# Mutations in a minibinder against an EthD domain-containing protein

The target is an EthD domain-containing protein from *Neoarthrinium moseri*.

Target sequence: MSKLERVLRLAGTYRRSENLSEKQFYEYISGRHGVECAKIHAKYGVLKYQMAFNTASMRALADSMRISYRMDDHDVEIEYYFKDAAALVALSADKDFQALHIECLPYVQINKSTATMTWIEVYVDNGELVNISSEGKSLQPSFEEQSSVEPALPVANYHDDAGNA

Starting binder sequence: MFSEREKKSIREFIKSAEDELDELIEEYIEKGDDNSKENIKYVKKFKDLVKEYKEGKTDIDDVLKGFLKVFEKRILIL

This is the structural model for those sequences.
């Protein structure tokens, strides 16, 4: 028993601003934004923080392999992994993180950004099967357990104020 | 209180922000759930701040304060 630990994933996809080349976008997001944000994320116990750049060369590679699904056209996917949502609340209130978010605004098209929040289920970890019984059955939570989550966030703070700015 | 880097970034953003904010509002209207309806209110307030700034009624510090107030209790990602 024991090792099924719940991990939250927050992920976003982003399109670069139209006035930027792929190279300009990469140099800022990878070279500065990611580095500076990672330092802050480490302070708040973010388990993983990673970026996946969907470059023209990556799209060309996928085309050459004849991937059968429609390929997404965002420029980067950015992922955070947390043990609990409280770390995310604290991170979002950090003034240095807020300043980096403001700094980033001219680089992305906010109207083309997406976000997902999910619990993570792991089946293979570092090449080894995990969370599967010796009889080949899932050890992941039931759907009721998986979907029955009380948020650690102070949910009332966003809607109780009726949107006052 | 705001750095010159923050001011430079927000100035650059608001040059074209109105179209992006309008498209965002359209997406929220189409989705139509309660959270999206609430988000429309925040985005419209920010649009008003940008408009007032462009009309000379406010300064860039006011825009930055307004931006953060809209998002002060929201999760930031990027």
């Amino acid at each position: 028993m024991s090792k099924l630990e719940r991990v939250l994933r927050l992920a976003g996809t982003y399109r670069r601003s139209e006035n930027l080349s792929e190279k300009q976008f990469y140099e800022y997001i990878s070279g500065r934004h990611g580095v500076e944000c990672a330092k802050i994320h480490a302070k708040y116990g973010v388990l993983k923080y990673q970026m996946a750049f969907n470059t023209a060369s990556m799209r060309a590679l996928a085309d050459s392999m004849r991937i059968s699904y429609r390929m997404d056209d965002h420029d980067v996917e950015i992922e955070y992994y947390f043990k609990d949502a409280a770390a995310l609340v604290a991170l979002s209130a950090d003034k240095d993180f807020q300043a980096l978010h403001i700094e980033c605004l001219p680089y992305v098209q906010i109207n083309k950004s997406t976000a997902t929040m999910t619990w993570i289920e792991v089946y293979v970890d570092n090449g080894e099967l995990v969370n599967i019984s010796s009889e080949g059955k899932s050890l992941q939570p039931s759907f009721e357990e998986q979907s029955s989550v009380e948020p650690a966030l102070p949910v009332a703070n966003y809607h109780d104020d009726a949107g006052n700015a | 209180m705001f750095s010159e880097r923050e001011k430079k970034s927000i100035r650059e953003f608001i040059k074209s922000a109105e179209d992006e904010l309008d498209e965002l509002i359209e997406e929220y209207i189409e989705k139509g759930d309660d959270n999206s309806k609430e988000n429309i209110k925040y985005v419209k307030k920010f649009k008003d701040l940008v408009k007032e700034y462009k009309e000379g009624k406010t300064d860039i510090d006011d825009v930055l304060k307004g931006f953060l107030k809209v998002f002060e209790k929201r999760i930031l990602i990027l």

All structures and binding outcomes described here come from computation, and none has been measured.

## Helix 1 against the target's I102–P106 stretch

Trial 1 makes I10F/K69R in the starting binder. I10, in helix 1, grazes target L105, while K69, in helix 3, has no lasting contact. Predicted binding is essentially unchanged, and the starting design remains the current lead. F10 packs against target I102 and L105 and R69 stays free, so the added contact brings no evident benefit.

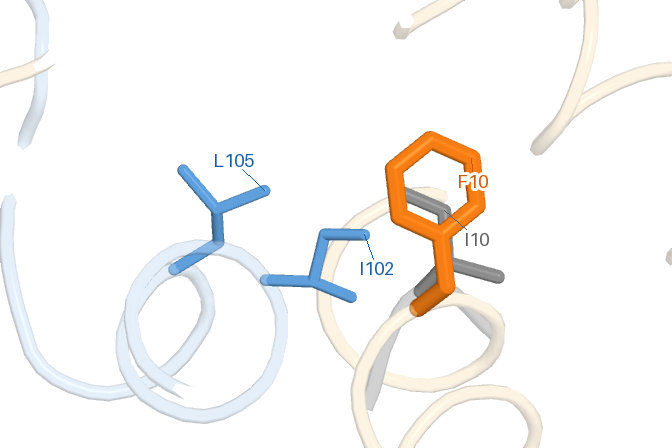
I10F beside target I102 and L105, with the old side chain gray, the new one orange and target residues blue. Each close-up shows one of several predicted models, with close polar atoms joined by dashes; the text counts only contacts that most of the models share.

Trial 2 mutates the same lightly engaged isoleucine alone, as I10M. This variant is predicted to bind more tightly and becomes the current lead. M10 only brushes target I102 and L105, and binder L76 loses its packing on target F97. The contacts do not explain the gain.

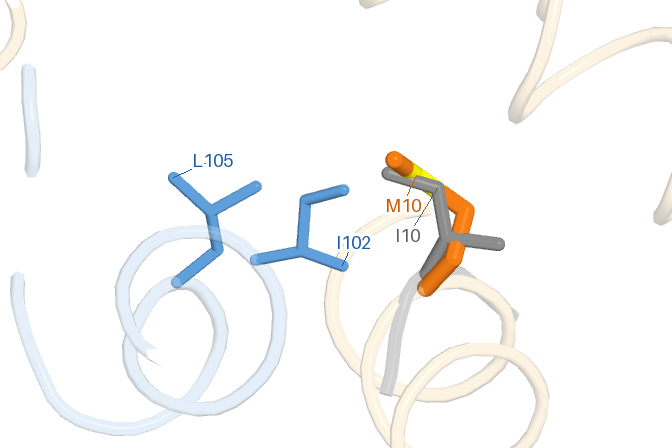
I10M with target I102 and L105.

Trial 3 introduces S9A/E23D/E38M/L68Y. In helix 1, S9 hydrogen-bonds to the target E103 backbone and packs on E103 and P106, while E23 hydrogen-bonds to target N111 and forms a salt bridge with K112. E38 in helix 2 is free, and L68 in helix 3 rests on target Q98 and I102. Predicted binding is stronger, and all four mutations are carried forward. A9 keeps the packing without the hydrogen bond, and D23 holds N111 without the salt bridge. M38 reaches target Y158, and Y68 adds a hydrogen bond to the target A99 backbone. Broader nonpolar contact may help, but no mutation can be credited individually.

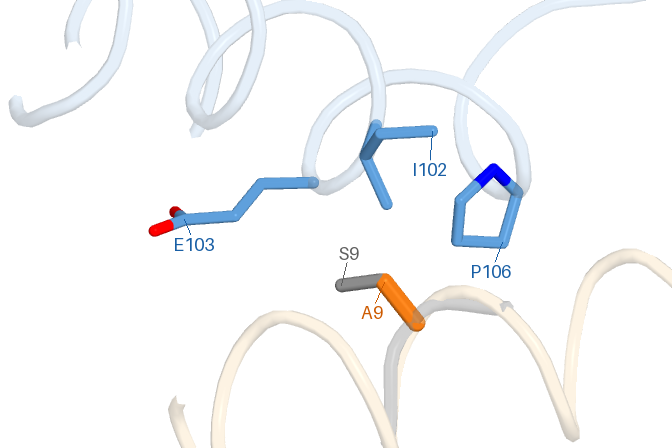
S9A with target I102, E103 and P106.

Trial 4 tests F13Y, at a helix 1 residue lying across target L105, P106 and I110. The variant is predicted to bind more weakly. Y13 no longer reaches I110, and binder E6 and M10 lose target I102. This nonpolar patch probably accommodates the added hydroxyl poorly.

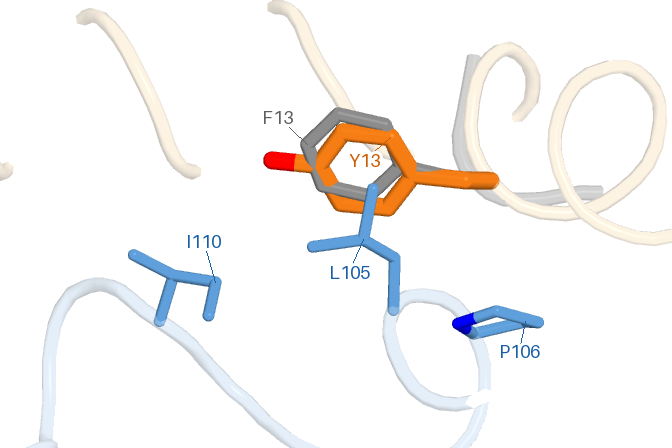
F13Y with target L105, P106 and I110.

## The two ends of the binder

Trial 5 combines R5F/L78F. R5, early in helix 1, packs on target E103 and the like-charged R32. L78 ends the C-terminal tail, packing on target Y14, H101 and C104 while its backbone hydrogen-bonds to target H33 and Y80. Predicted binding is weaker. F5 makes only glancing contact, and F78 retains just Y14, without the hydrogen bonds. The ring may fit the leucine's site badly, although R5F could also contribute.

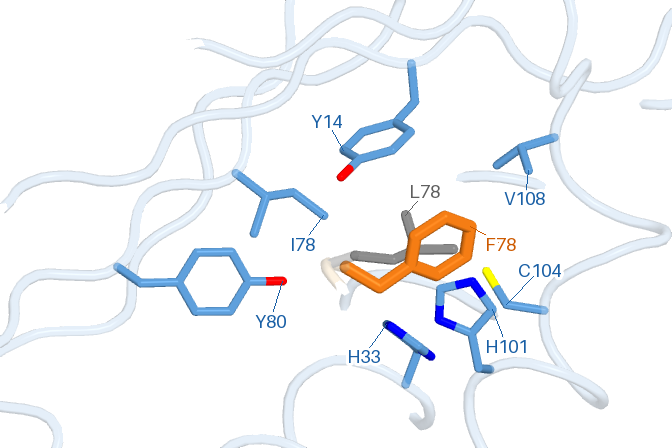
L78F with target Y14, H33, Y80, H101 and C104 among the surrounding residues.

Trial 6 makes F13L/E20R/R74Q/L78I. F13 and L78 occupy the sites just described. E20, in helix 1, packs on target I110 and N111 and hydrogen-bonds to the I110 backbone, and R74 in the tail grazes target S92. Predicted binding is much weaker. The complex cannot be modelled reliably, so new contacts are unknown. Disturbing several contact sites together may be responsible.

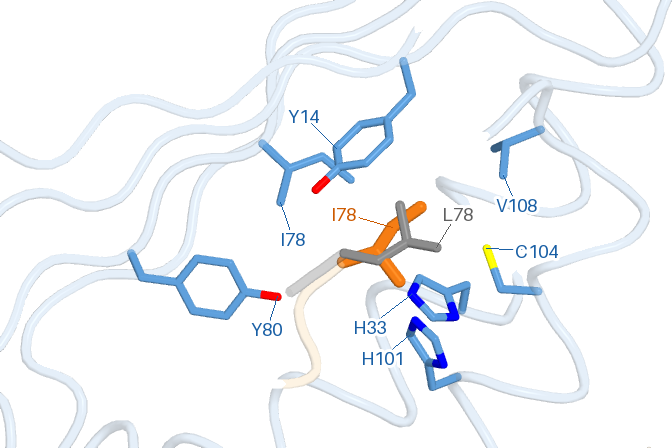
L78I with nearby target residues, including Y14, H33, Y80, H101 and C104.

Trial 7 introduces R5W/E12V/L24V/K73Y. Along helix 1, R5 touches target R32 and E103, E12 touches P106, and L24 touches I110 and N111. K73, in helix 3, forms a salt bridge with target D161. The variant is predicted to bind far more weakly. W5 lies on target A99, L100 and E103, V12 keeps P106, V24 loses I110, and Y73 trades the salt bridge for contact with target A156. Extra hydrophobic surface apparently fails to offset these losses.

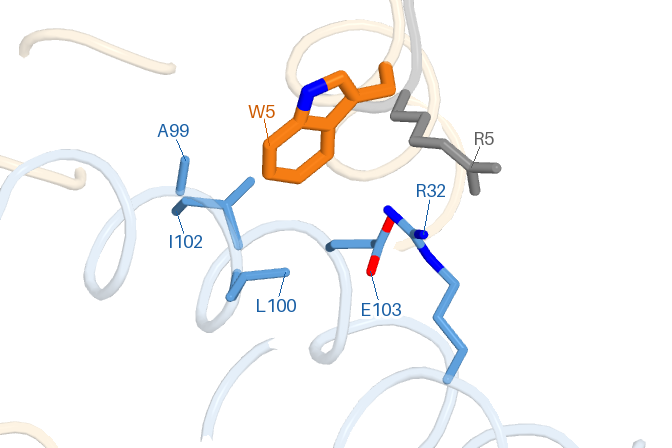
R5W with target R32, A99, L100, I102 and E103.

## Helix 3, the tail and neighbouring sites

Trial 8 tests F13Y/F67M/K69E/E72R. F13 covers the target's L105/P106/I110 patch. In helix 3, F67 packs on target I102 and L105, K69 touches target A165, and E72 is free. Predicted binding is much weaker. Y13 loses I110, M67 loses L105, and neither E69 nor R72 engages the target. The drop exceeds that of F13Y alone, suggesting an added cost from helix 3.

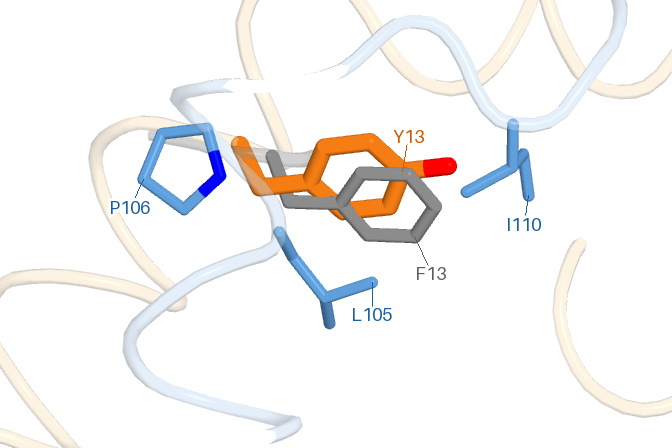
F13Y shown against target L105, P106 and I110.

Trial 9 makes the single mutation F67N, replacing the ring that contacts target I102 and L105. This design is predicted to bind more weakly. N67 only skims I102, and nearby binder F71 loses target Q98 and H101. A small polar amide is probably a poor cover for aliphatic side chains, and the phenylalanine may also support its neighbours.

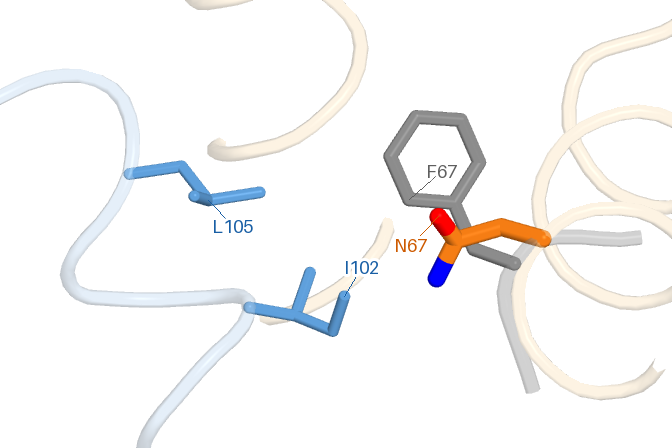
F67N with target I102 and L105.

Trial 10 combines A9V/K45E/E72R/L76F. A9 packs on target E103 and P106, K45 in helix 2 hydrogen-bonds to the target A165 backbone, and E72 has no partner. In the tail, L76 packs on target F97, Q98 and H101, with a backbone hydrogen bond to S92. Predicted binding is far weaker, and no trustworthy binding arrangement emerges. Crowding at binder position 9 or 76 is plausible but cannot be established.

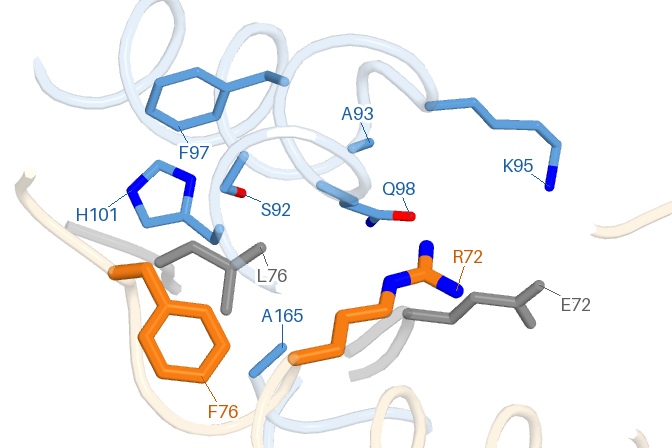
L76F and E72R with target residues including S92, K95, F97, Q98 and H101.

Trial 11 pairs F13Y/I75W. F13 sits on its nonpolar patch, and I75 in the tail contacts target L88, V89 and S92. The pair is predicted to bind more weakly. Y13 keeps only L105 and W75 only S92, though the tail backbone gains hydrogen bonds to target H101. F13Y alone gives a comparable decline, leaving the effect of the tryptophan uncertain.

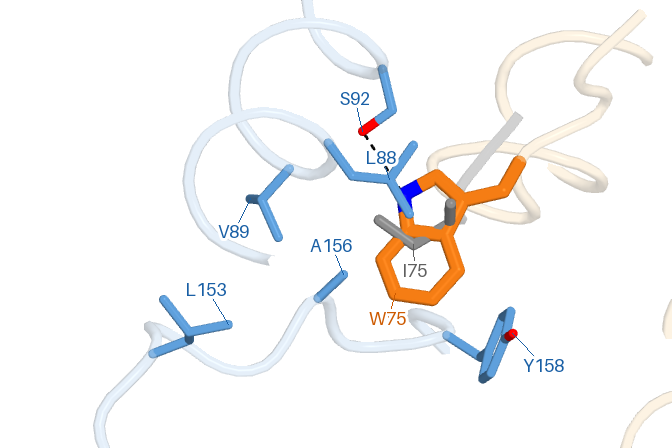
I75W with target L88, V89, S92, L153, A156 and Y158.

Trial 12 introduces F13W/L64F/K69R/L78A. Besides F13 on its patch, these affect L64 of helix 3 on target I102, K69 on target A165, and L78 on target Y14, H101 and C104. Predicted binding is much weaker. The binder shifts position: W13 retains only L105, F64 stays on I102, and R69 is free. A78 hydrogen-bonds through its backbone to target H33, Y49 and Y80 but packs only on H33. Those bonds may be insufficient without the leucine's bulk, though the other mutations confound this reading.

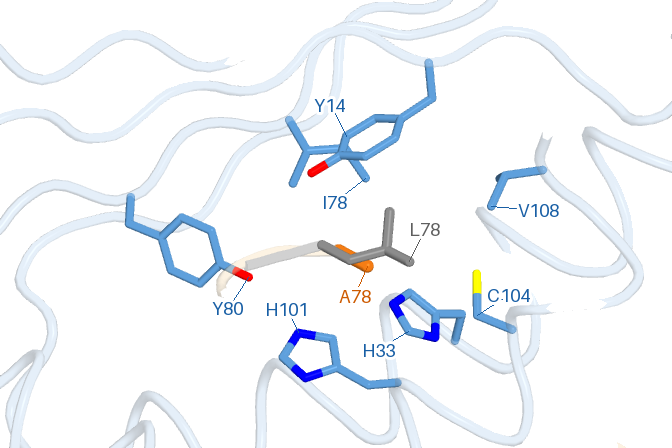
L78A with target residues including Y14, H33, Y80, H101 and C104.

Trial 13 makes F13Y/D23E, changing both the ring on target L105, P106 and I110 and the aspartate hydrogen-bonded to target N111. The variant is predicted to bind far more weakly. E23 keeps N111, but Y13 holds only L105, and binder E20 and L24 both lose target I110. Because the decline exceeds that of F13Y alone, the shorter aspartate seems to seat this end of helix 1 better, at least alongside Y13.

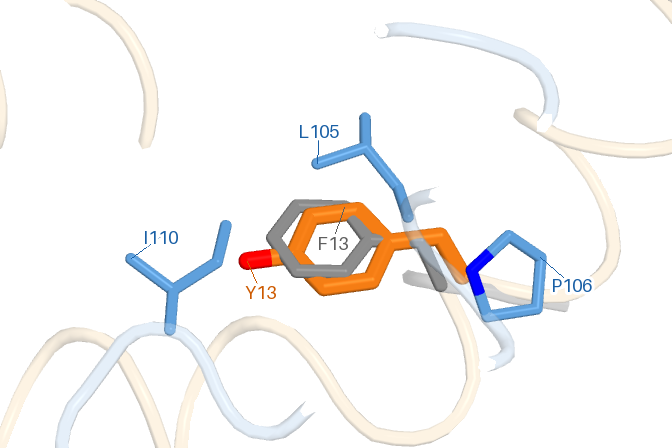
F13Y in the context of target L105, P106 and I110.

## Around target H101 and the interface rim

Trial 14 tests K31R/F71Y. K31, in helix 1, makes no sustained contact, whereas F71, in helix 3, packs on target Q98, H101 and I102. Predicted binding is stronger, and this design becomes the current lead. Y71 preserves the packing and adds a hydrogen bond to H101, binder Y42 gains contact with target D161, and R31 remains free. A hydroxyl that finds a polar partner is the likely explanation, although F71Y is not tested alone.

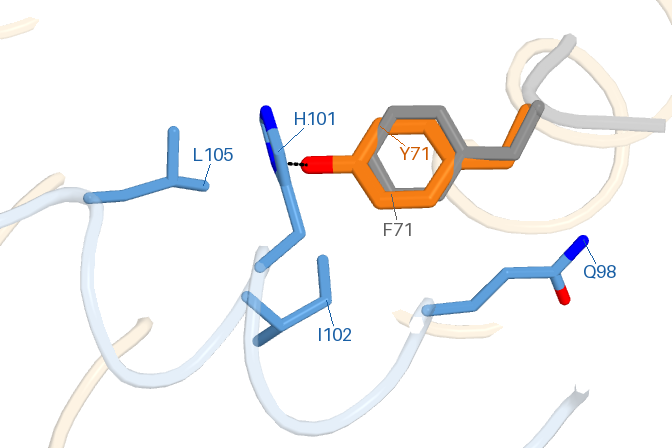
F71Y with target Q98, H101, I102 and L105.

Trial 15 combines F13I/Y71K/I75V/L76F. F13 and Y71 make the contacts described above, I75 touches target L88 and V89, and L76 lies among target S92, F97, Q98 and H101. Predicted binding is much weaker. I13 keeps only L105, and V75 touches S92 instead of its former partners. K71 still hydrogen-bonds to H101 but packs only on Q98, while F76 retains the backbone bond to S92 and packs only on H101. Preserved hydrogen bonds apparently cannot compensate for so much lost packing.

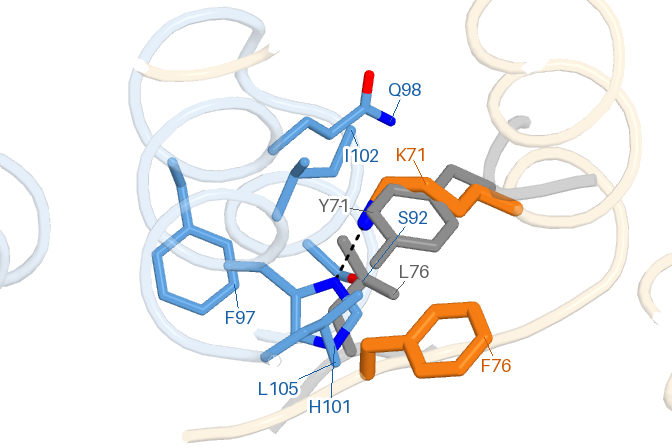
L76F and Y71K with target S92, F97, Q98, H101, I102 and L105.

Trial 16 makes E12L, at the helix 1 glutamate that rests on target P106. The mutant is predicted to bind more weakly. L12 still touches P106, but binder F13 loses it, and binder Y42 and K73 lose packing on target D161. The leucine gains no new partner and may subtly reposition the binder; the local contacts alone do not account for the result.

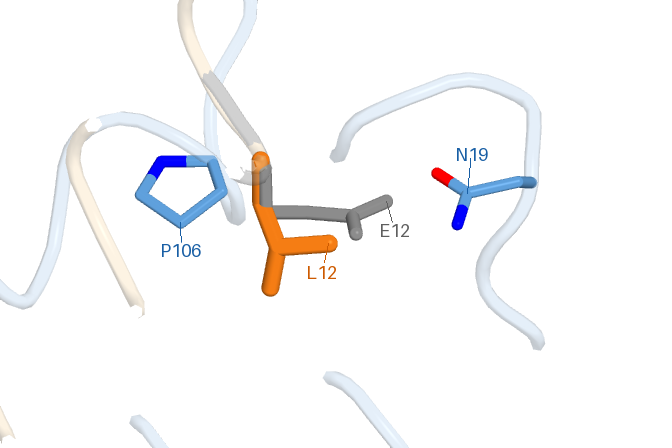
E12L with target N19 and P106.

Trial 17 tests E52D, at a helix 2 residue without stable target contact. Predicted binding stays about the same, and the current lead is retained. D52 is likewise unengaged, as expected for a charge-preserving mutation away from the interface.

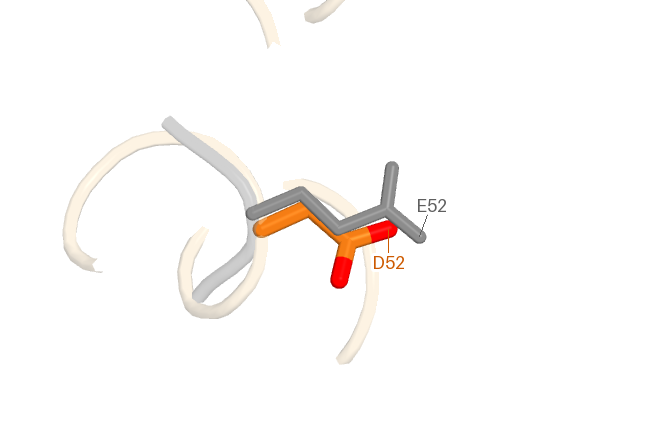
E52D, with no target residue near enough to be drawn.

Trial 18 introduces Y71L/E72M/K73I/L76N. Y71 packs on target Q98, H101 and I102 and hydrogen-bonds to H101, E72 grazes target K95, K73 pairs with target D161, and L76 sits against target S92, F97, Q98 and H101. This variant is predicted to bind more weakly. L71 loses I102 and the hydrogen bond, I73 loses the salt bridge, and N76 makes only faint contact. M72 reaches target Y158, which seemingly falls short of replacing these interactions.

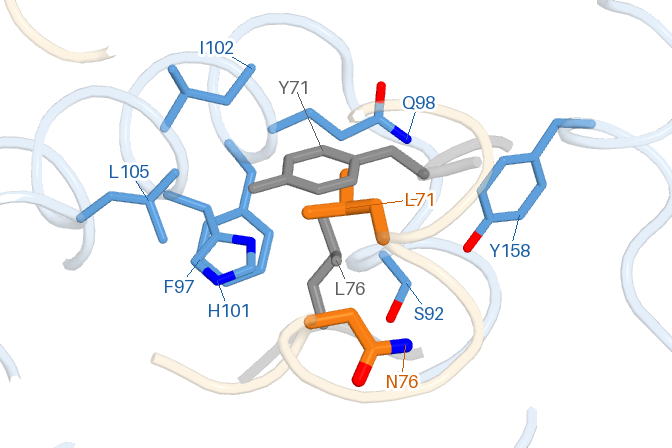
L76N and Y71L with target residues including S92, F97, Q98, H101 and I102.

## The interface as a whole

The best design overall comes from trial 14 and carries S9A/I10M/E23D/K31R/E38M/L68Y/F71Y. It is predicted to bind much more tightly than the starting design, and its interface is modelled with confidence.

Final binder sequence: MFSEREKKAMREFIKSAEDELDDLIEEYIERGDDNSKMNIKYVKKFKDLVKEYKEGKTDIDDVLKGFYKVYEKRILIL

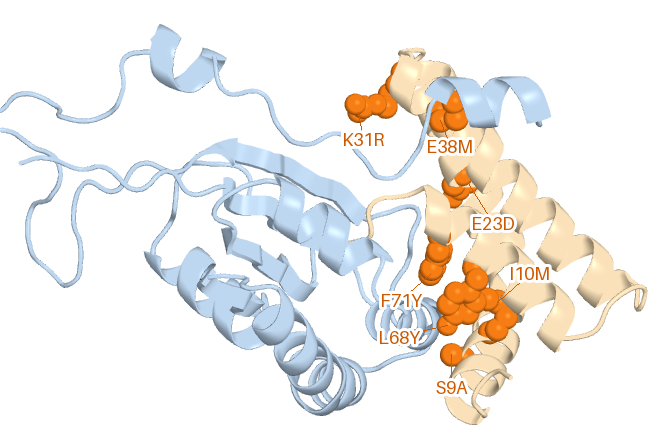
The final complex, with the target pale blue, the binder pale orange and side chains that differ from the start as orange spheres.

The predictions favor nonpolar coverage of the target's Q98–I110 stretch by binder helices 1 and 3. Single mutations support phenylalanine at binder position 13, over target L105, P106 and I110, and at 67, over I102 and L105. They also favor methionine over isoleucine at 10 and glutamate over leucine at 12. Tyrosines at 68 and 71 and a small alanine at 9 belong to the favored combinations, with Y71 supplying both ring packing and a hydrogen bond to target H101.

In the tail, the predictions favor aliphatic side chains, though only on evidence from combined mutations: I75 against target L88 and V89, L76 against F97 and H101, and L78 against Y14, H101 and C104, with its backbone bonded to H33 and Y80. At the rim, the favored design uses binder E20 and D23 to hydrogen-bond to target I110 and N111, and binder Y42 and K73 to engage target D161.

The predictions disfavor tyrosine at binder position 13 and a small polar residue at 67. Less certainly, they argue against resizing the tail's side chains, replacing charged rim residues with hydrophobic ones, and keeping a hydrogen bond at the expense of the packing around it.